Engineer: The target is a corrinoid adenosyltransferase from Chloroflexota, and the binder is a 66-residue minibinder.

Target sequence: MFFSRRGDDGFTDLLGGQRLAKESLRIHALGDMDEATSAIGLARALALEADTKAALLHVQKDLYLLMADIATVEGRMAGQQRLAEDAVQQLETIIASFDPRVTIPKEFVATGDSVPGAALDVARAVVRRAERTVTHLFHSGEGANQTMITYLNRLSSLLFGLARFEDTAAGTAPTISKTITQ

Starting design: ESELEEFFEYLVEVLEDFKEKNGDKEDLRELYEYLVKIMLNFADRDEDDRELFEEFKRKLEDIVNN

Backbone model:
Amino acid sequence: MFFSRRGDDGFTDLLGGQRLAKESLRIHALGDMDEATSAIGLARALALEADTKAALLHVQKDLYLLMADIATVEGRMAGQQRLAEDAVQQLETIIASFDPRVTIPKEFVATGDSVPGAALDVARAVVRRAERTVTHLFHSGEGANQTMITYLNRLSSLLFGLARFEDTAAGTAPTISKTITQ
Amino acid sequence: ESELEEFFEYLVEVLEDFKEKNGDKEDLRELYEYLVKIMLNFADRDEDDRELFEEFKRKLEDIVNN
């Protein structure tokens, strides 16, 4: 074959085609976590509310601890957890502190109503991708643990609520995605 | 103290082991960059922690460059 269509079906990736090999699963997870930390940092810089900024800074510190745990997933330090034992509970407490101050639309929300809300919605999408990658690492037997997966899941919920909180602070009404489908 | 140094020593081992198992130089440099970010986050404003960080960053650089 003078040129290959096998790359078209995803089978023959030329140079980097082995990036899903077991040794590279950790790099992939670290990369997704690094992007999540950066996206949350952008959202923190853009946030209007001091409480949002404080929550996001707390999360960024936790994400670096998760990265350390991912980096050390195998070898003599495997299973040593740097993320606090109660990190998920602390995150749930933060979520609860915003609950009475957030208006969640009944309809499916289209993102982009405010700058800080949009940044938080982007960060949420990135975190959801990182959760899938960490879940893969956990199921591959590479030692990512259930606490990490649960934390990222709760973080997705926090980011959704913070986006709506910031939309309200910016004085914008949510754009309901139902109008998009009509 | 000893715990931080032991952790940084382990991160060096992580990069060494990766290099031995994977010949992709771009992946090796990418892992190096993530490990440096991790170490920096643990090396707060304490001068001793910063000196430790610089020492171990050089060890990681040697692995990547050789």

How does the binder sit?

Analyst: The structures and outcomes here are all computed, with effects on binding inferred from modelled complexes rather than measured. On the binder's first helix, E6, F7, Y10 and E13 meet the target loop running from T72 to R82, while F18 lies against target E23 and I27. On its second helix, D27 and E30 also touch target I27, Y34 and K37 sit by target D34, and I38, N41 and F42 face the target helix around Y64 and A68.

Engineer: What happens with N22→S and N41→F?

Analyst: Binder N22, in a loop, has no stable partner, and N41 rests on target Y64. The pair gives a predicted gain and becomes the current lead. S22 only grazes target L20, whereas F41 spreads across target K61, Y64 and L65. The ring probably covers this largely nonpolar patch better than an amide, though neither edit is tested alone.

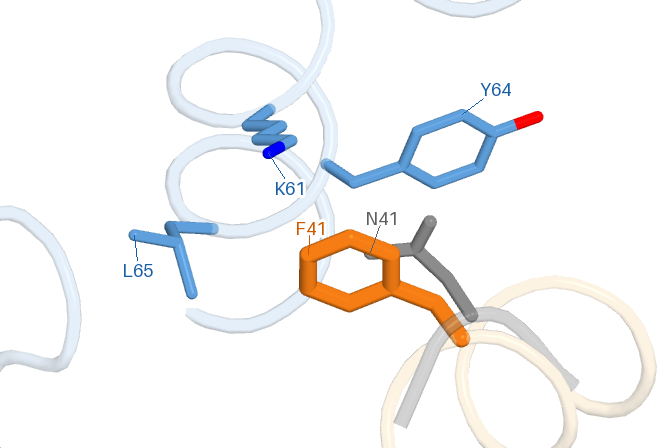
N41→F beside target K61, Y64 and L65, with the old side chain gray, the new one orange and target residues blue. Only one of the repeated predictions is pictured each time, with dashes for its possible hydrogen bonds; only those that persist from model to model count as bonds in the text.

Engineer: With those carried forward, what about F7→Y and F18→V?

Analyst: Binder F7 touches target T72 and R82, and F18 touches target E23 and I27. Predicted binding is about the same, so the current lead stays. Y7 keeps the same partners. V18 loses target I27, but a new hydrogen bond from binder D27 to target S24 may compensate.

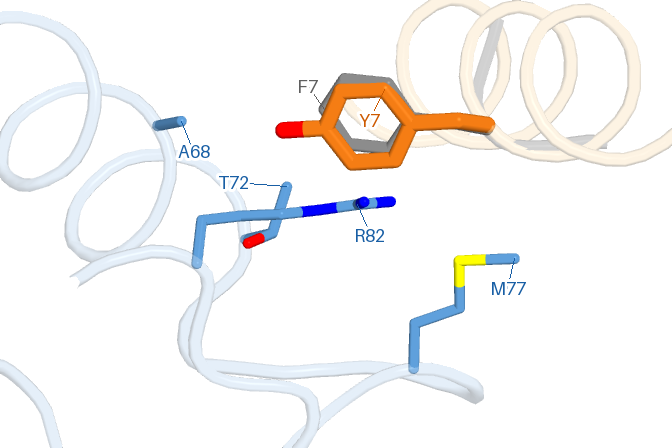
F7→Y among target A68, T72, M77 and R82.

Engineer: And L31→A with F41→Y?

Analyst: Binder L31 brushes target L30, and F41 covers target K61, Y64 and L65. This design underperforms in silico. A31 touches target I27 and some other contacts form, but Y41 retains only target Y64. Its hydroxyl may suit the patch poorly, although the smaller side chain at position 31 could also contribute.

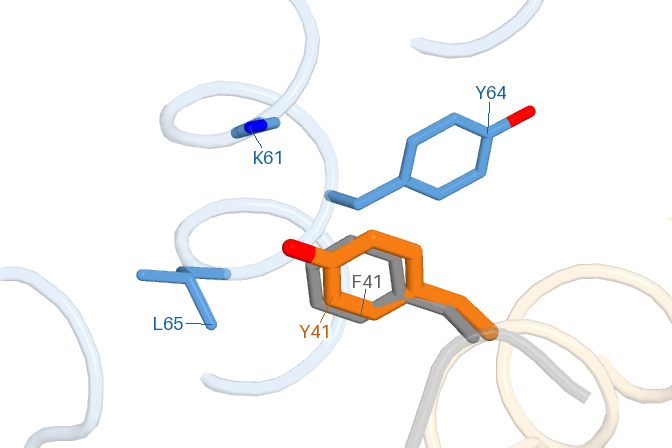
F41→Y next to target K61, Y64 and L65.

Engineer: How do L31→N and F42→L fare?

Analyst: Binder L31 has only that light contact with target L30, while F42 sits against target L65, A68 and R82. The predicted loss is large. No reliable placement of the binder emerges, so contacts cannot explain it. A polar residue at 31 might disturb the binder's own packing, or leucine might fill the ring's space poorly.

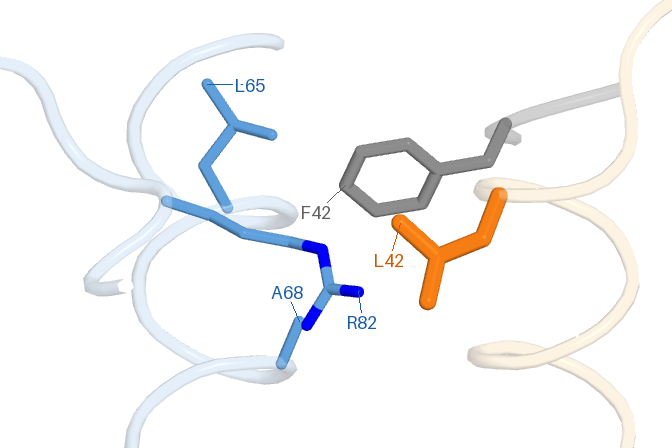
F42→L with target L65, A68 and R82.

Engineer: What do E6→D and I38→F do?

Analyst: Binder E6 forms a salt bridge with target R76, and I38 nestles against target M67 and A68. Predicted binding is much weaker. F38 adds target Y64, but D6 has no lasting contact, binder Y10 loses its hydrogen bond to the target E74 backbone, and binder E13 loses its bridge to target R76. Either the shorter acid or the bulky ring could be loosening the hold on the loop.

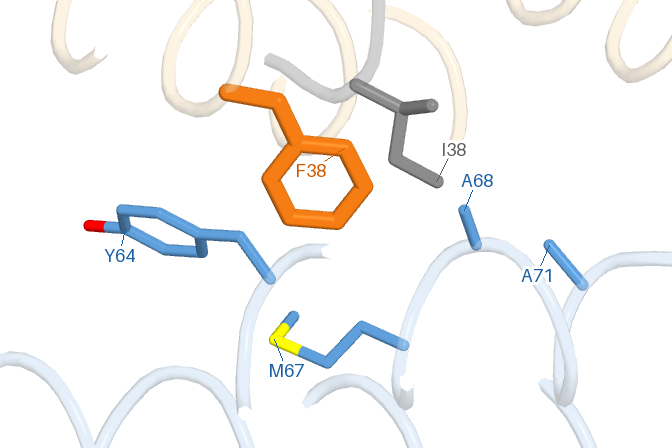
I38→F near target Y64, M67, A68 and A71.

Engineer: What about K37→L with I38→K?

Analyst: Binder K37 pairs with the negative charge of target D34, and I38 contacts target M67 and A68. The result is a large predicted loss, with no dependable bound arrangement. Removing a salt bridge and putting a charge against a nonpolar surface are both plausible causes.

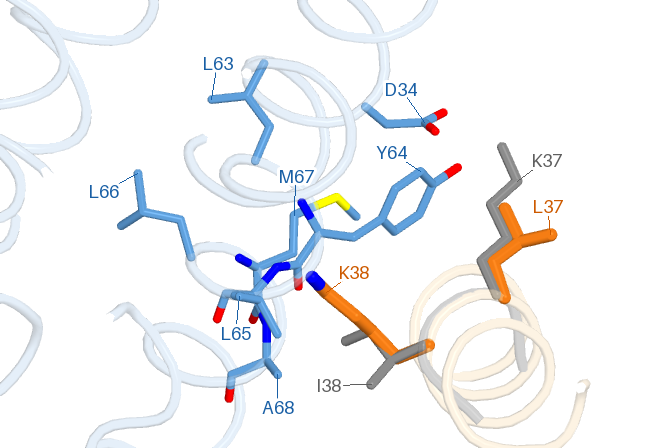
K37→L and I38→K overlaid on the earlier pose, near target D34, Y64, M67 and A68.

Engineer: And L35→I alone?

Analyst: Binder L35 just reaches target A71. The design is roughly level in silico, and the edit is not kept. I35 has no persistent target contact, suggesting that the original touch matters little.

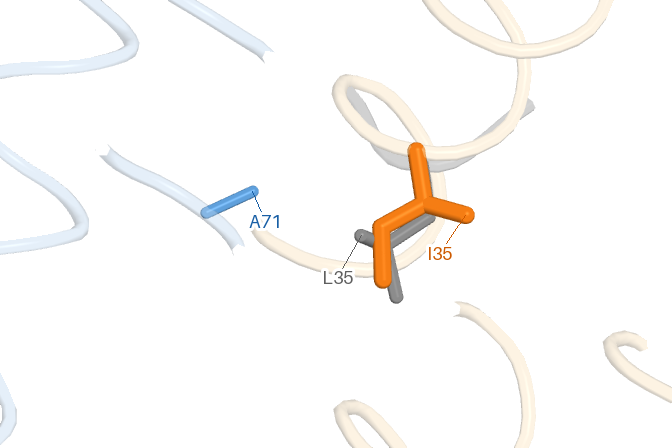
L35→I beside target A71.

Engineer: What does Y34→E do?

Analyst: Binder Y34 lies over target L30, G31 and D34. Predicted binding becomes far weaker, and the binder's position is uncertain. Glutamate probably sacrifices nonpolar packing while bringing a negative charge close to target D34.

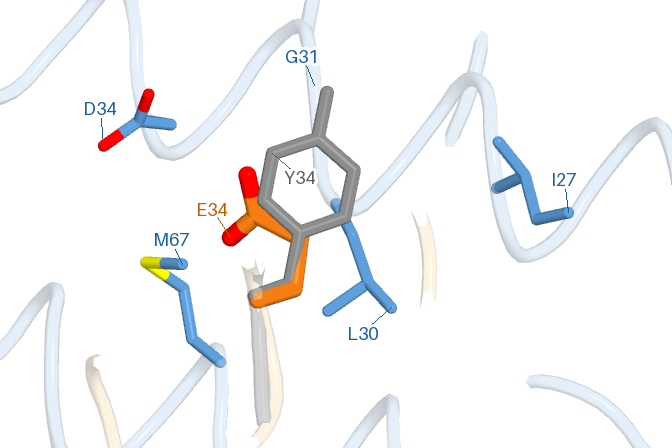
Y34→E overlaid on the earlier pose, with target I27, L30, G31, D34 and M67.

Engineer: Suppose L35→I comes with I38→V?

Analyst: Binder L35 skims target A71, and I38 meets target M67 and A68. This pair underperforms badly in silico. I35 again lacks a partner, and V38 keeps only target M67. Since L35→I alone changes little, valine is the likely cause: it seems too short to fill the space that isoleucine occupies.

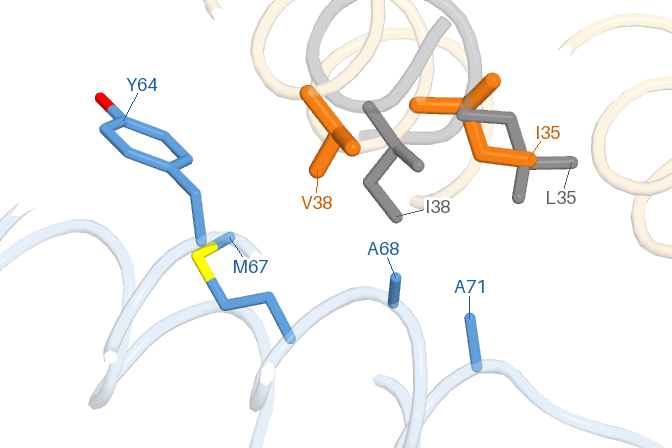
I38→V and L35→I with target Y64, M67, A68 and A71.

Engineer: How about E33→R and Y34→I?

Analyst: Binder E33 has no regular target partner, while Y34 covers target L30, G31 and D34. Predicted binding is essentially unchanged, and the current lead stands. R33 stays unengaged, and I34 touches just target L30. Set against the glutamate result, this suggests that position 34 can accept a smaller residue if it is nonpolar.

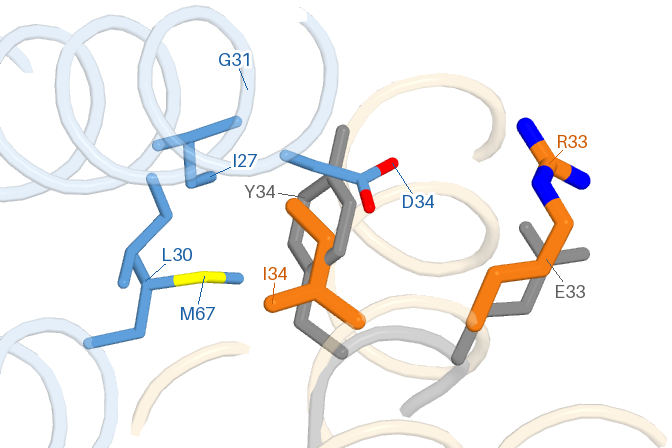
Y34→I and E33→R with target I27, L30, G31, D34 and M67.

Engineer: What comes of Y10→R with F42→N?

Analyst: Binder Y10 lies along target T72, G75, R76 and M77 and hydrogen-bonds to the target E74 backbone. Binder F42 meets target L65, A68 and R82. There is a predicted loss. R10 keeps only target M77, N42 hardly reaches target L65, and binder F41 also loses that leucine. Lost aromatic packing is a likely reason, at either position or both.

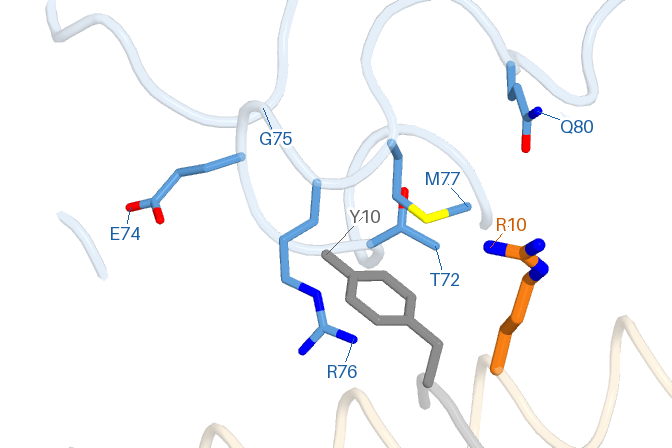
Y10→R beside target T72, E74, G75, R76, M77 and Q80.

Engineer: And Y10→F by itself?

Analyst: That removes the hydroxyl from binder Y10, which lies along the loop and bonds to the target E74 backbone. The design outperforms the current lead in silico and replaces it. The binder shifts, setting F10 against target M77 and R82. Binder E6 now bridges to target R82, F7 reaches target L65, and V14 meets target A71, though binder F41 and F42 give up some contacts. Releasing the hydrogen bond may let the helix settle into a better overall fit.

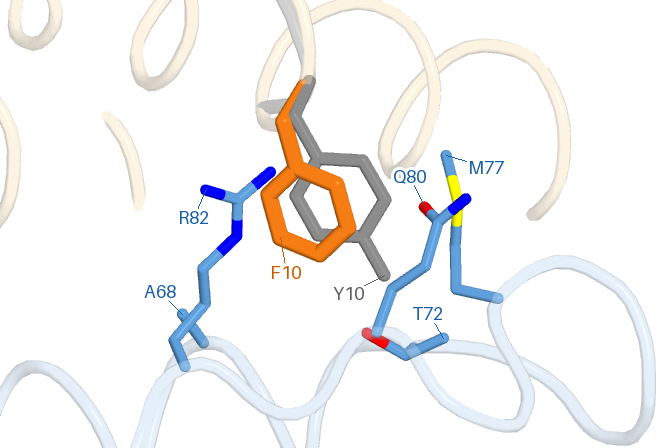
Y10→F with the old binder overlaid on the new pose, among target A68, T72, M77, Q80 and R82.

Engineer: From there, what about D17→A and K37→E?

Analyst: Binder D17 now touches target V73 and forms a salt bridge with target R76, while K37 bridges to target D34. Predicted binding is far weaker, and no trustworthy complex results. Both charge pairs are removed, and E37 would probably repel target D34, but the edits' shares cannot be separated.

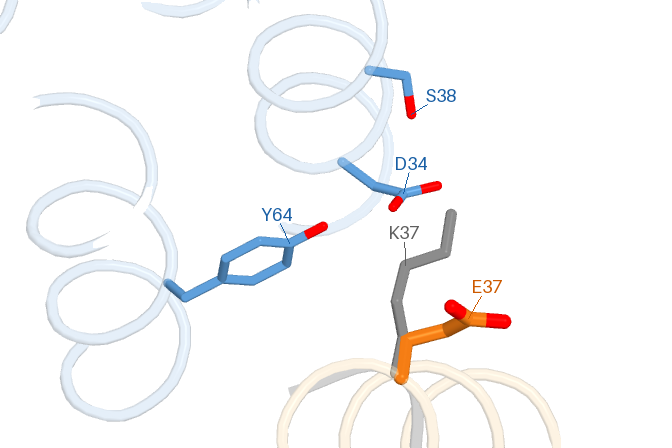
K37→E overlaid on the earlier pose, near target D34, S38 and Y64.

Engineer: What follows from F18→L and S22→T?

Analyst: Binder F18 contacts target E23, I27 and V73, and S22 also leans on target E23. A large predicted loss follows. L18 keeps only target E23, T22 grazes target L20, and the bridges from binder E6 and D17 to the target's loop arginines disappear. The ring may help support the shifted pose. However, the earlier design containing F18→V holds level, so a general need for it is doubtful, and T22 may share the blame.

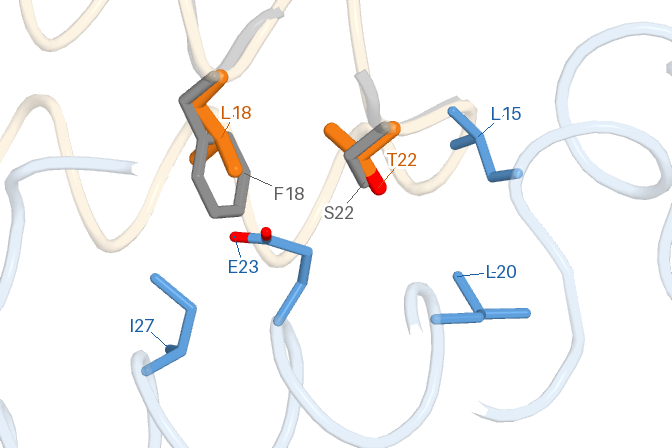
F18→L and S22→T with the old binder overlaid on the new pose, near target L15, L20, E23 and I27.

Engineer: And F10→Y together with Y34→I?

Analyst: Binder F10 rests on target M77 and R82, and Y34 on target L30, G31, D34 and M67. The design underperforms in silico. Y10 regains its backbone hydrogen bond, the pose shifts again, and the contacts that binder E6, F7 and V14 gained with F10 vanish. I34 holds only target L30. Undoing Y10→F could explain the loss, though isoleucine may add to it.

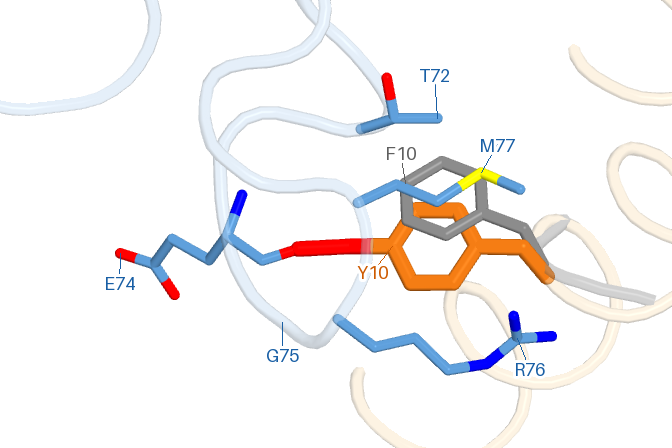
F10→Y with the old binder overlaid on the new pose, beside target T72, E74, G75, R76 and M77.

Engineer: What about E13→G and R45→E?

Analyst: Binder E13 now only brushes target R76 and M77, and R45, in a loop, has no consistent contact. Predicted binding is stronger, making this the current lead. G13 remains marginal and E45 unengaged, but binder F10 gains target Q80, and V14 gains target T72 and M77. Removing a side chain might let the target loop nestle closer, although the edited residues' own contacts do not explain the gain.

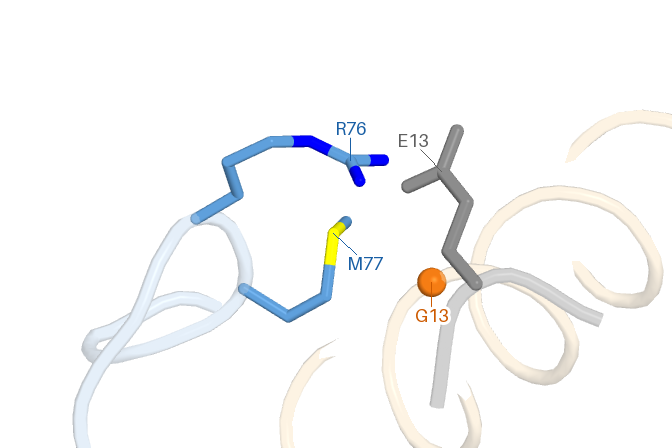
E13→G beside target R76 and M77.

Engineer: With those kept, how do Y34→E and K37→E fare?

Analyst: Binder Y34 covers target L30, G31, D34 and M67, while K37 bridges to target D34 and hydrogen-bonds to target S38. The predicted loss is large, and the binder cannot be placed with confidence. Acids crowding target D34 are probably repelled, consistent with Y34→E alone.

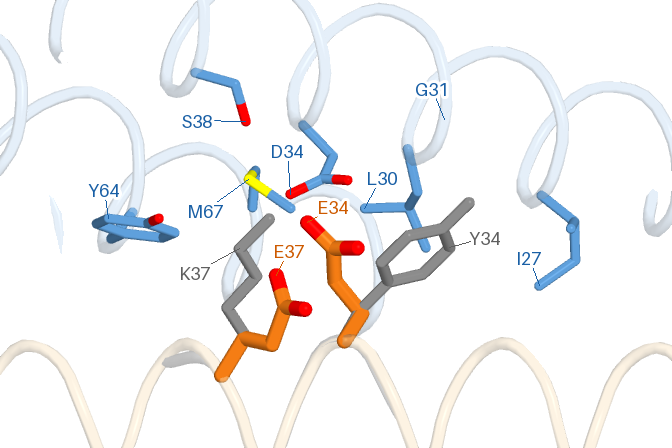
Y34→E and K37→E overlaid on the earlier pose, near target L30, G31, D34, S38 and M67.

Engineer: And F10→I with E16→W?

Analyst: Binder F10 sits among target M77, Q80 and R82, and E16 forms a salt bridge with target R76. Predicted binding is much weaker. I10 loses target Q80, W16 scarcely meets target R76, and binder K37 loses its bond to target S38. Reduced packing and the missing charge pair may both matter.

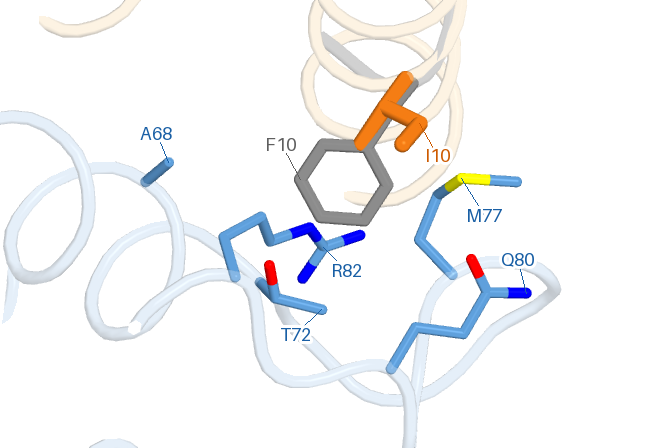
F10→I among target A68, T72, M77, Q80 and R82.

Engineer: Which design comes out best overall?

Analyst: The one carrying N22→S, N41→F, Y10→F, E13→G and R45→E. It far outperforms the start in silico, and its interface is predicted with confidence.

Final design: ESELEEFFEFLVGVLEDFKEKSGDKEDLRELYEYLVKIMLFFADEDEDDRELFEEFKRKLEDIVNN

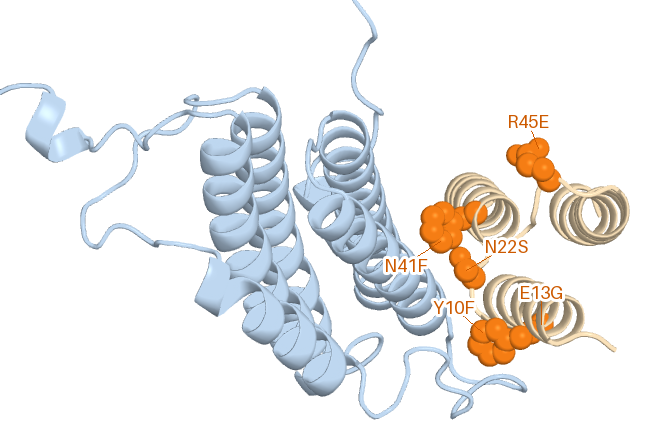
The whole final complex, with the target pale blue, the binder pale orange and side chains that differ from the start as orange spheres.

Engineer: So what does this target want from a binder?

Analyst: The predictions favor nonpolar packing flanked by complementary charges. On the binder's second helix, that means phenylalanines at 41 and 42 over the target surface around K61 and Y64, with isoleucine at 38. Binder position 34 suits tyrosine, or possibly isoleucine, against target L30, and K37 supplies a positive partner for target D34.

On the first helix, the clearest preference is phenylalanine over tyrosine at 10, against target M77, Q80 and R82. Binder F7, V14 and F18 add packing, while the acids E16 and D17 face target R76.

The predictions disfavor an acid at binder position 34. They also disfavor designs that replace K37, put a smaller, bulkier or charged residue at 38, drop the ring at 42, or remove the acids facing target R76, although most of those lessons come from paired edits and are less certain.